# Reading the interface between a minibinder and an acyltransferase

The starting design is a helical minibinder of 87 residues that rests against strands and loops of an acyltransferase from Pseudomonadota. Its third and fourth helices supply most of the contacts, while its first helix reaches a target loop.

Target sequence: MPGSAPVINNVTLEDGAHLGPNTLLDDHAGITIGKDTRLGPNSIILTRTHPINATIPRRIRGQDIDLPVIVGRGCWIGAHVVILPGVRIGEGCVVGAGSVVTKSTEPNGLYVGNPAKRIKDLETDEPKPTA

Starting binder sequence: QSEKEIRKALKRFAKLYKKDKKVGKELAKKFLDSSKDMPKHLKKMLRNSIKKGQMEAIVNILAFYFEQNPKAFKKFKKILKEFEKKH

Backbone model:
């Protein structure tokens, strides 16, 4: 199958973004890692998928779908996380180690699991009103 | 520029886009063309997503940009309102 090798030539790391060791950024479409976001070791970002054929065989050659991935500012992405094509992780999210992010997230949440689910709201940047 | 306001506006955009893909692409392109200060990497991603007709990618790029750029979000809302009146 052509195109199986990772291509890392369309990745933007915004100021303060950090990639842990052994990350794989398979950038058939653009990948943006937002300001001050940390991507944990051994995590994978994919930007290419394919339609699931209604009959066998499920994978049909020549139907690449390239969808960009965006990780918002101030995120903490744990180790061994997989982020699927076309996902946007909203700002200020934490993604637990070993999670598979299959759908875009809303900001300021803790997401865990495969598929990753929001299990907790996190504080925002905005000042809290006084009591 | 709250996350809720951005989400609501982008749902309205998505509704227009689904109703008429040409209108949705035209709206996104008008916003792109008016966005002098948008970083080059976002412009490139947005332009490609418009060309390919990838509505969810367009929405994701805009959400990311608006979260950090309230002036851009205001401009988008104005353009969105104009397009909603016409269509």

Binder Met45, Ala57, Ile61 and Phe64 cover a largely nonpolar patch around target Pro68 and Ile70. Charged target residues, including Glu14, Arg73, Arg88, Glu91 and Glu106, line the rest of the site.

All structures and binding outcomes here are computed rather than measured. Each design modifies the best one so far, called the parent sequence.

## 1. F64M and E67R

In helix 4, binder Phe64 lies against target Glu14, Thr32, Gly34, Ile70 and Gly72. Binder Glu67 forms a salt bridge with target Arg88, close to target Glu91. Is F64M with E67R a good idea or a bad idea for binding?

Result: A bad idea; predicted binding drops sharply, and no reliable pose emerges. Losing the aromatic ring or bringing a positive charge toward target Arg88 could each be responsible.

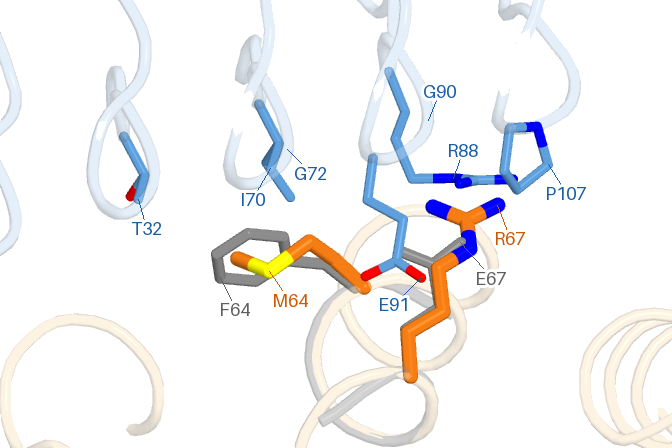
F64M and E67R near target Ile70, Arg88 and Glu91, with old side chains gray, new ones orange and target residues blue. Only one of the repeated predictions is pictured each time, with dashes for its possible hydrogen bonds; the description keeps to bonds found in a majority of the models.

## 2. E3D and R7K

In helix 1, binder Glu3 touches target Pro107, and binder Arg7 pairs with target Glu106. If we make E3D and R7K, do we lose affinity?

Result: No, predicted affinity is about the same, and the parent sequence stays. Binder Asp3 still touches Pro107, though near the like charge of target Glu91, and binder Lys7 keeps the salt bridge. Conserving both charges probably explains the tolerance.

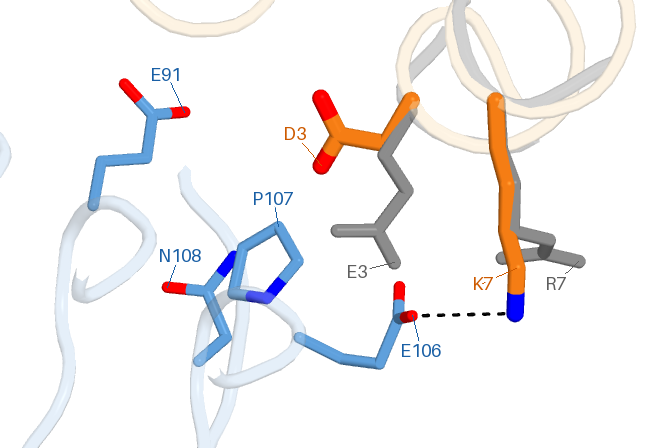
E3D and R7K beside target Glu91, Glu106 and Pro107.

## 3. A63K

Binder Ala63, in helix 4, rests against target Arg88. How would you describe the impact of A63K on binding?

Result: Strongly negative, the prediction suggests. The binder no longer has a dependable placement, plausibly because lysine puts a positive charge beside the arginine.

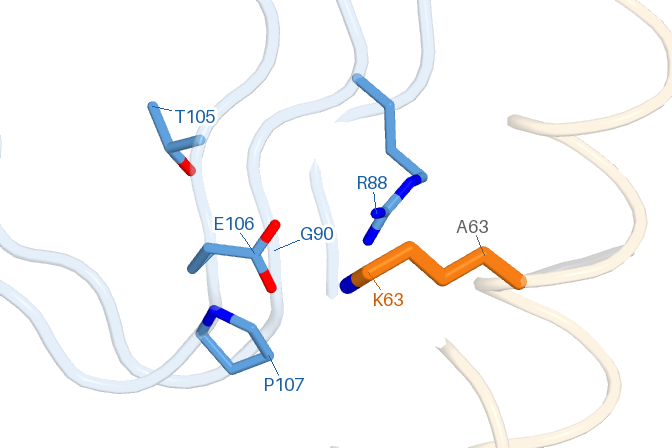
A63K with target Arg88, Glu106 and Pro107.

## 4. H41T and R47N

In helix 3, binder His41 touches target Thr12 and Thr32 and hydrogen-bonds to target Glu14. Binder Arg47 has no lasting target contact. Is H41T with R47N a good idea or a bad one?

Result: A bad one; modelled binding falls steeply, leaving the pose uncertain. Threonine may be too short to reach Glu14, although R47N could also contribute.

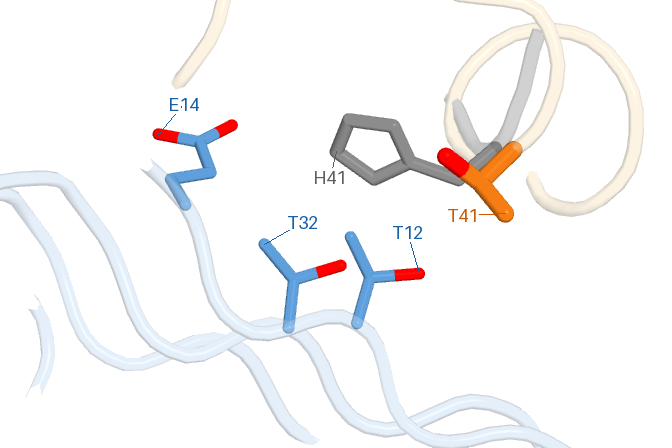
H41T with target Thr12, Glu14 and Thr32.

## 5. E67Q

Binder Glu67 sits near both an opposite charge, target Arg88, and a like charge, target Glu91. If we neutralize it with E67Q, do we lose affinity?

Result: Yes, predicted affinity falls a long way, with no convincing bound arrangement. Glutamine has nearly the shape of glutamate, so the negative charge appears to matter despite the acidic neighbor.

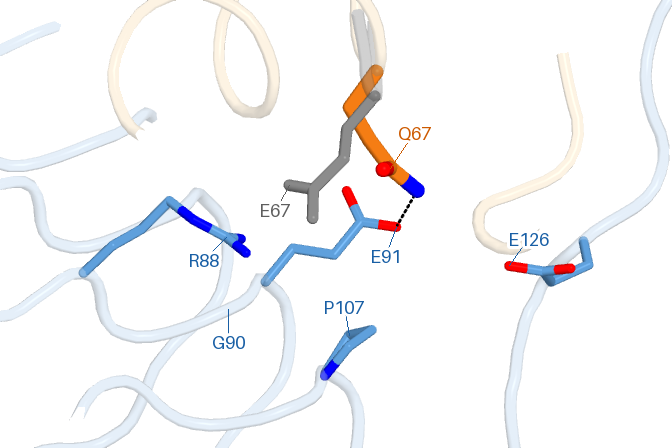
E67Q with target Arg88 and Glu91.

## 6. E67N

Asparagine offers a shorter neutral amide in place of binder Glu67, the partner of target Arg88. What impact would you expect E67N to have on binding?

Result: Very negative, most likely. The prediction settles on no trustworthy pose. As with glutamine, hydrogen-bonding ability seems a poor replacement for charge.

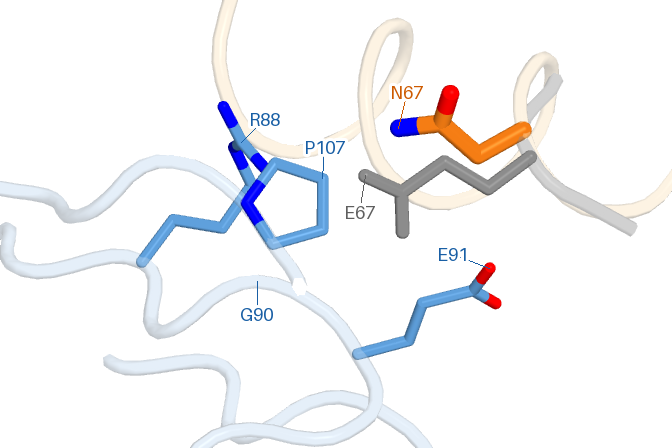
E67N near target Arg88, Gly90 and Glu91.

## 7. H41D and Q68Y

Binder His41 hydrogen-bonds to target Glu14, while binder Gln68, in helix 4, leans on target Arg73. H41D with Q68Y: good idea or bad idea?

Result: Bad idea; computed binding is far weaker, and the placement is unreliable. Aspartate could repel Glu14, but its effect cannot be separated from that of the bulky tyrosine.

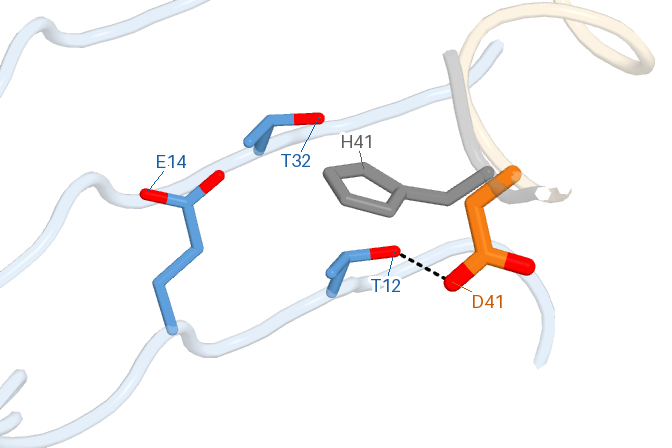
H41D beside target Thr12, Glu14 and Thr32.

## 8. E3Y

Back in helix 1, binder Glu3 lies against target Pro107. If we make E3Y, do we lose affinity?

Result: No, we gain predicted affinity, and E3Y enters the parent sequence. Binder Tyr3 contacts both Glu106 and Pro107 of the target. Aromatic rings sit well against proline, and removing a negative charge near Glu106 may also help.

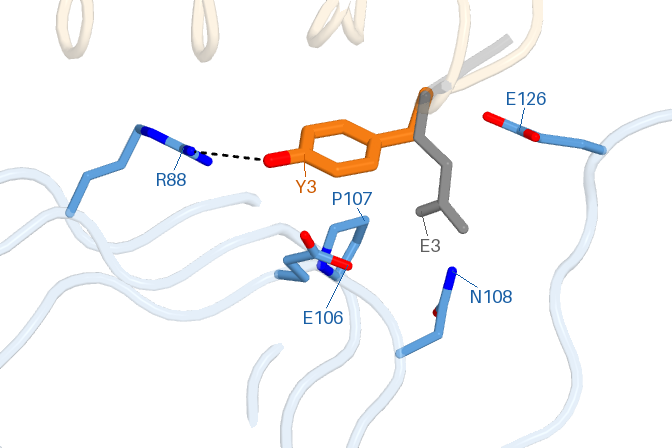
E3Y with target Glu106 and Pro107.

## 9. E67L

Leucine would put a nonpolar side chain where binder Glu67 meets target Arg88 and Glu91. How would you describe the impact of E67L?

Result: Heavily negative, according to the prediction, with no well-defined complex. Hydrophobic bulk apparently cannot stand in for the carboxylate in these charged surroundings.

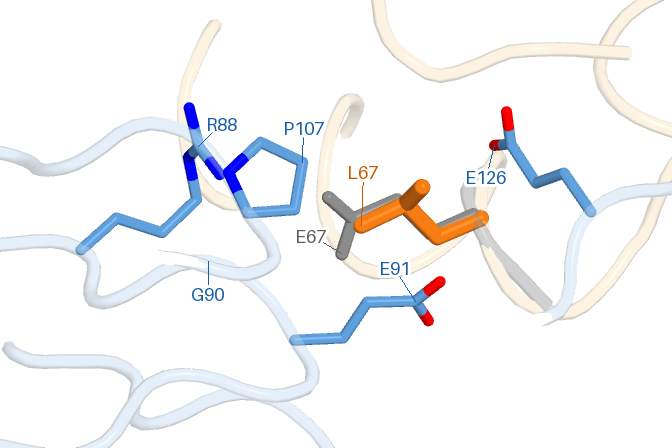
E67L beside target Arg88 and Glu91.

## 10. I61F and E67Y

In helix 4, binder Ile61 meets target Ile70, and binder Glu67 pairs with target Arg88. Is making both aromatic, through I61F and E67Y, a good idea or a bad idea?

Result: A bad idea; expected binding drops greatly, and the pose is unresolved. The loss fits the other substitutions that remove the charge of Glu67, so it says little about I61F alone.

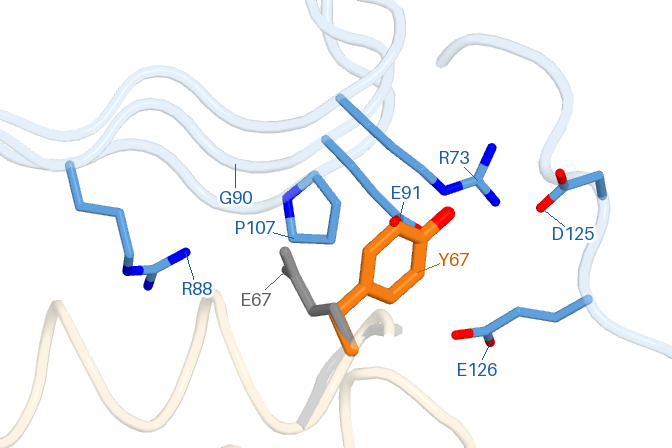
E67Y among target Arg73, Arg88 and Glu91.

## 11. F64Y

The ring of binder Phe64 spans target Glu14, Thr32, Gly34, Ile70 and Gly72. Does adding a hydroxyl through F64Y cost affinity?

Result: No, modelled affinity is kept, and the parent sequence retains phenylalanine. Binder Tyr64 gains a hydrogen bond to Glu14 and loses contact with Gly34. The bond may only repay the cost of taking the hydroxyl out of water.

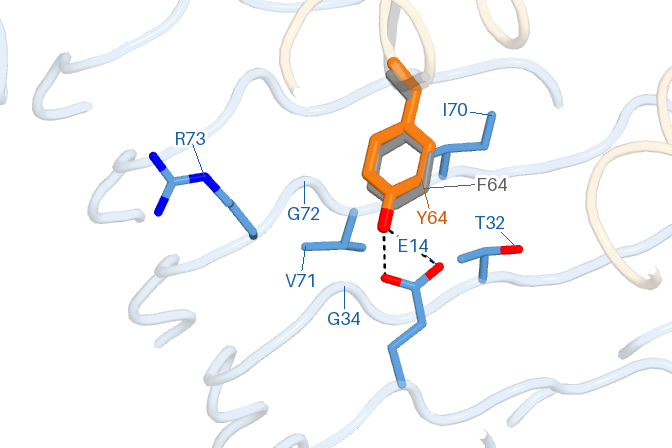
F64Y with target Glu14, Thr32, Gly34 and Ile70.

## 12. A63I and Q68D

Binder Ala63 touches target Arg88, and binder Gln68 touches target Arg73. How would you describe the combined impact of A63I and Q68D?

Result: Positive, most likely. Predicted binding improves, and both substitutions join the parent sequence. Binder Ile63 rests on Arg88, while binder Asp68 forms a salt bridge with Arg73 despite nearby target Glu91. Fuller packing, the new charge pair or both could account for the gain.

Hydrogen bonds also appear from binder Tyr3, Lys44 and Asn60 to target Glu106, Asn10 and Arg88, respectively. Binder His41 stops packing against target Glu14 but keeps its hydrogen bond. Binder Glu67 loses its salt bridge to Arg88, so that bridge alone may not explain its earlier sensitivity.

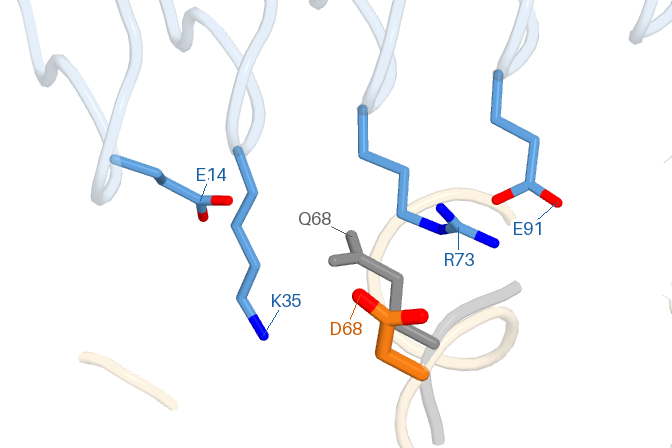
Q68D with target Arg73 and Glu91.

## 13. K21P and L62F

Neither binder Lys21, in helix 2, nor binder Leu62, in helix 4, consistently touches the target. Are K21P and L62F a good or a bad idea together?

Result: Neither, really. Predicted binding holds steady, and the pair is not carried forward. Both new residues stay out of the interface. Binder His41 regains its packing against target Glu14, while binder Tyr3 loses its hydrogen bond to target Glu106.

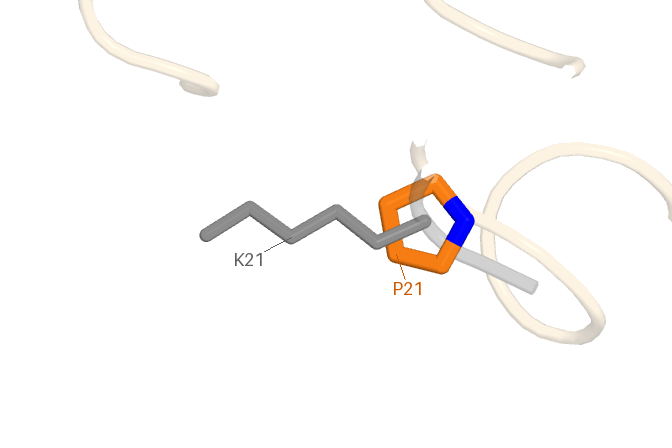
K21P, with no target residue close enough to draw.

## 14. Y17F

Binder Tyr17, in helix 1, has no regular partner on the target. If we make Y17F, do we lose affinity?

Result: No, computed affinity is about level, and the parent sequence is unchanged. Binder Phe17 also lacks a target partner, suggesting that the hydroxyl matters little to binding.

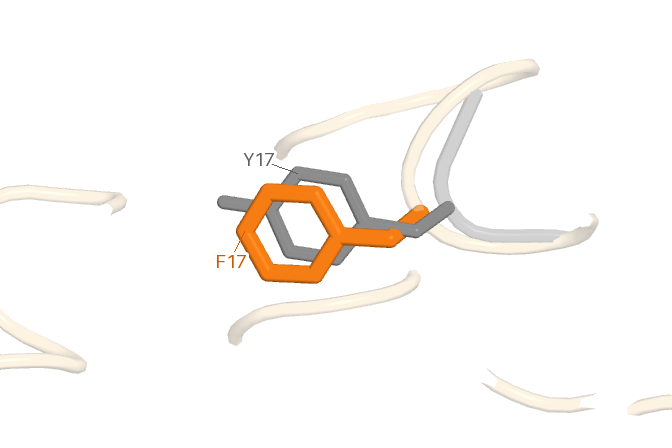
Y17F, with no target residue within drawing range.

## 15. K36P

Binder Lys36 occupies a loop and makes no persistent target contact. What impact would you expect from K36P?

Result: Negligible, the prediction suggests, and the substitution is not adopted. Binder Pro36 likewise stays off the target, and the loop presumably accommodates its restricted backbone.

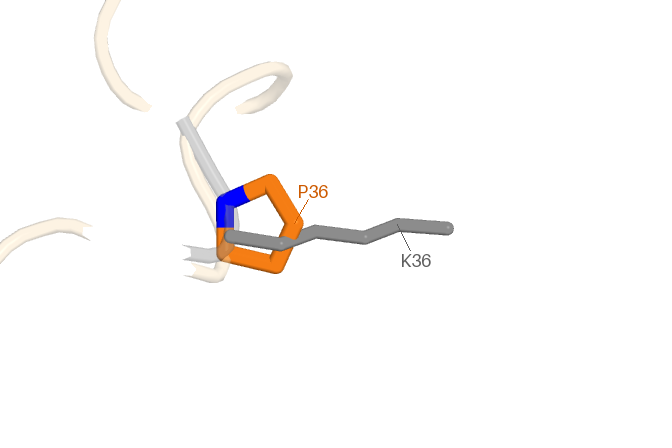
K36P, with no target residue near enough to show.

## 16. L62F and F64Y

Binder Leu62 lies outside the interface, whereas binder Phe64 covers the surface around target Thr32 and Ile70. L62F with F64Y: good idea or bad idea?

Result: Neither; modelled binding is about the same, so the parent sequence stands. Binder Phe62 finds no lasting target contact. Binder Tyr64 hydrogen-bonds to target Glu14 and this time preserves all the ring's contacts, again suggesting that the extra bond adds little.

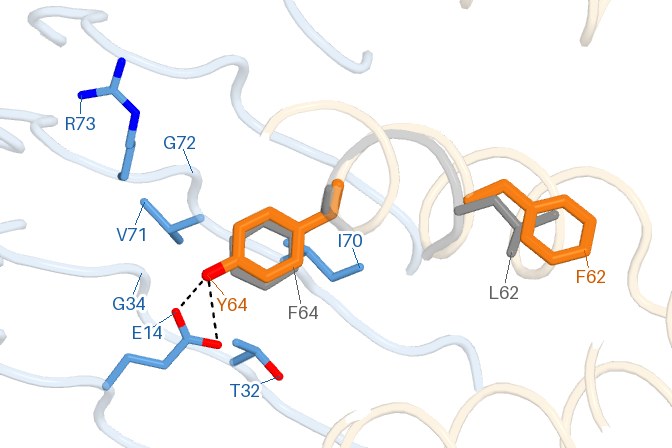
F64Y and L62F, with target Glu14, Thr32, Gly34 and Ile70.

## What this target wants from a binder

The best is design 12, which carries E3Y, A63I and Q68D. Its predicted binding is far better than that of the starting design, and its interface is modelled with confidence.

Final binder sequence: QSYKEIRKALKRFAKLYKKDKKVGKELAKKFLDSSKDMPKHLKKMLRNSIKKGQMEAIVNILIFYFEDNPKAFKKFKKILKEFEKKH

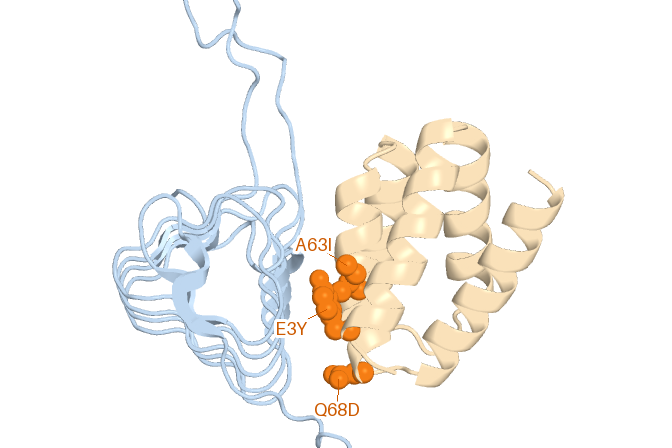
The whole final complex, with the target pale blue, the binder pale orange and side chains that differ from the start as orange spheres.

The predictions favor a binder with a nonpolar center: Met45, Ala57 and Ile61 over the target's Pro68 and Ile70 patch, with phenylalanine or tyrosine at position 64. Around it, binder His41, Lys44, Gln54 and Asn60 hydrogen-bond to the target. Most of these roles are read from contacts, without an isolated substitution to test them.

At the edges, the favored binder has tyrosine at position 3 against target Pro107, and arginine or lysine at 7 facing target Glu106. It keeps glutamate at 67. It also combines isoleucine at 63, against target Arg88, with aspartate at 68, beside target Arg73.

The predictions argue against lysine at binder position 63 and against removing the negative charge at 67. Replacing binder His41, or the ring at 64, also looks risky, though that evidence comes only from paired substitutions. Designs that change only residues outside the interface offer no predicted gain.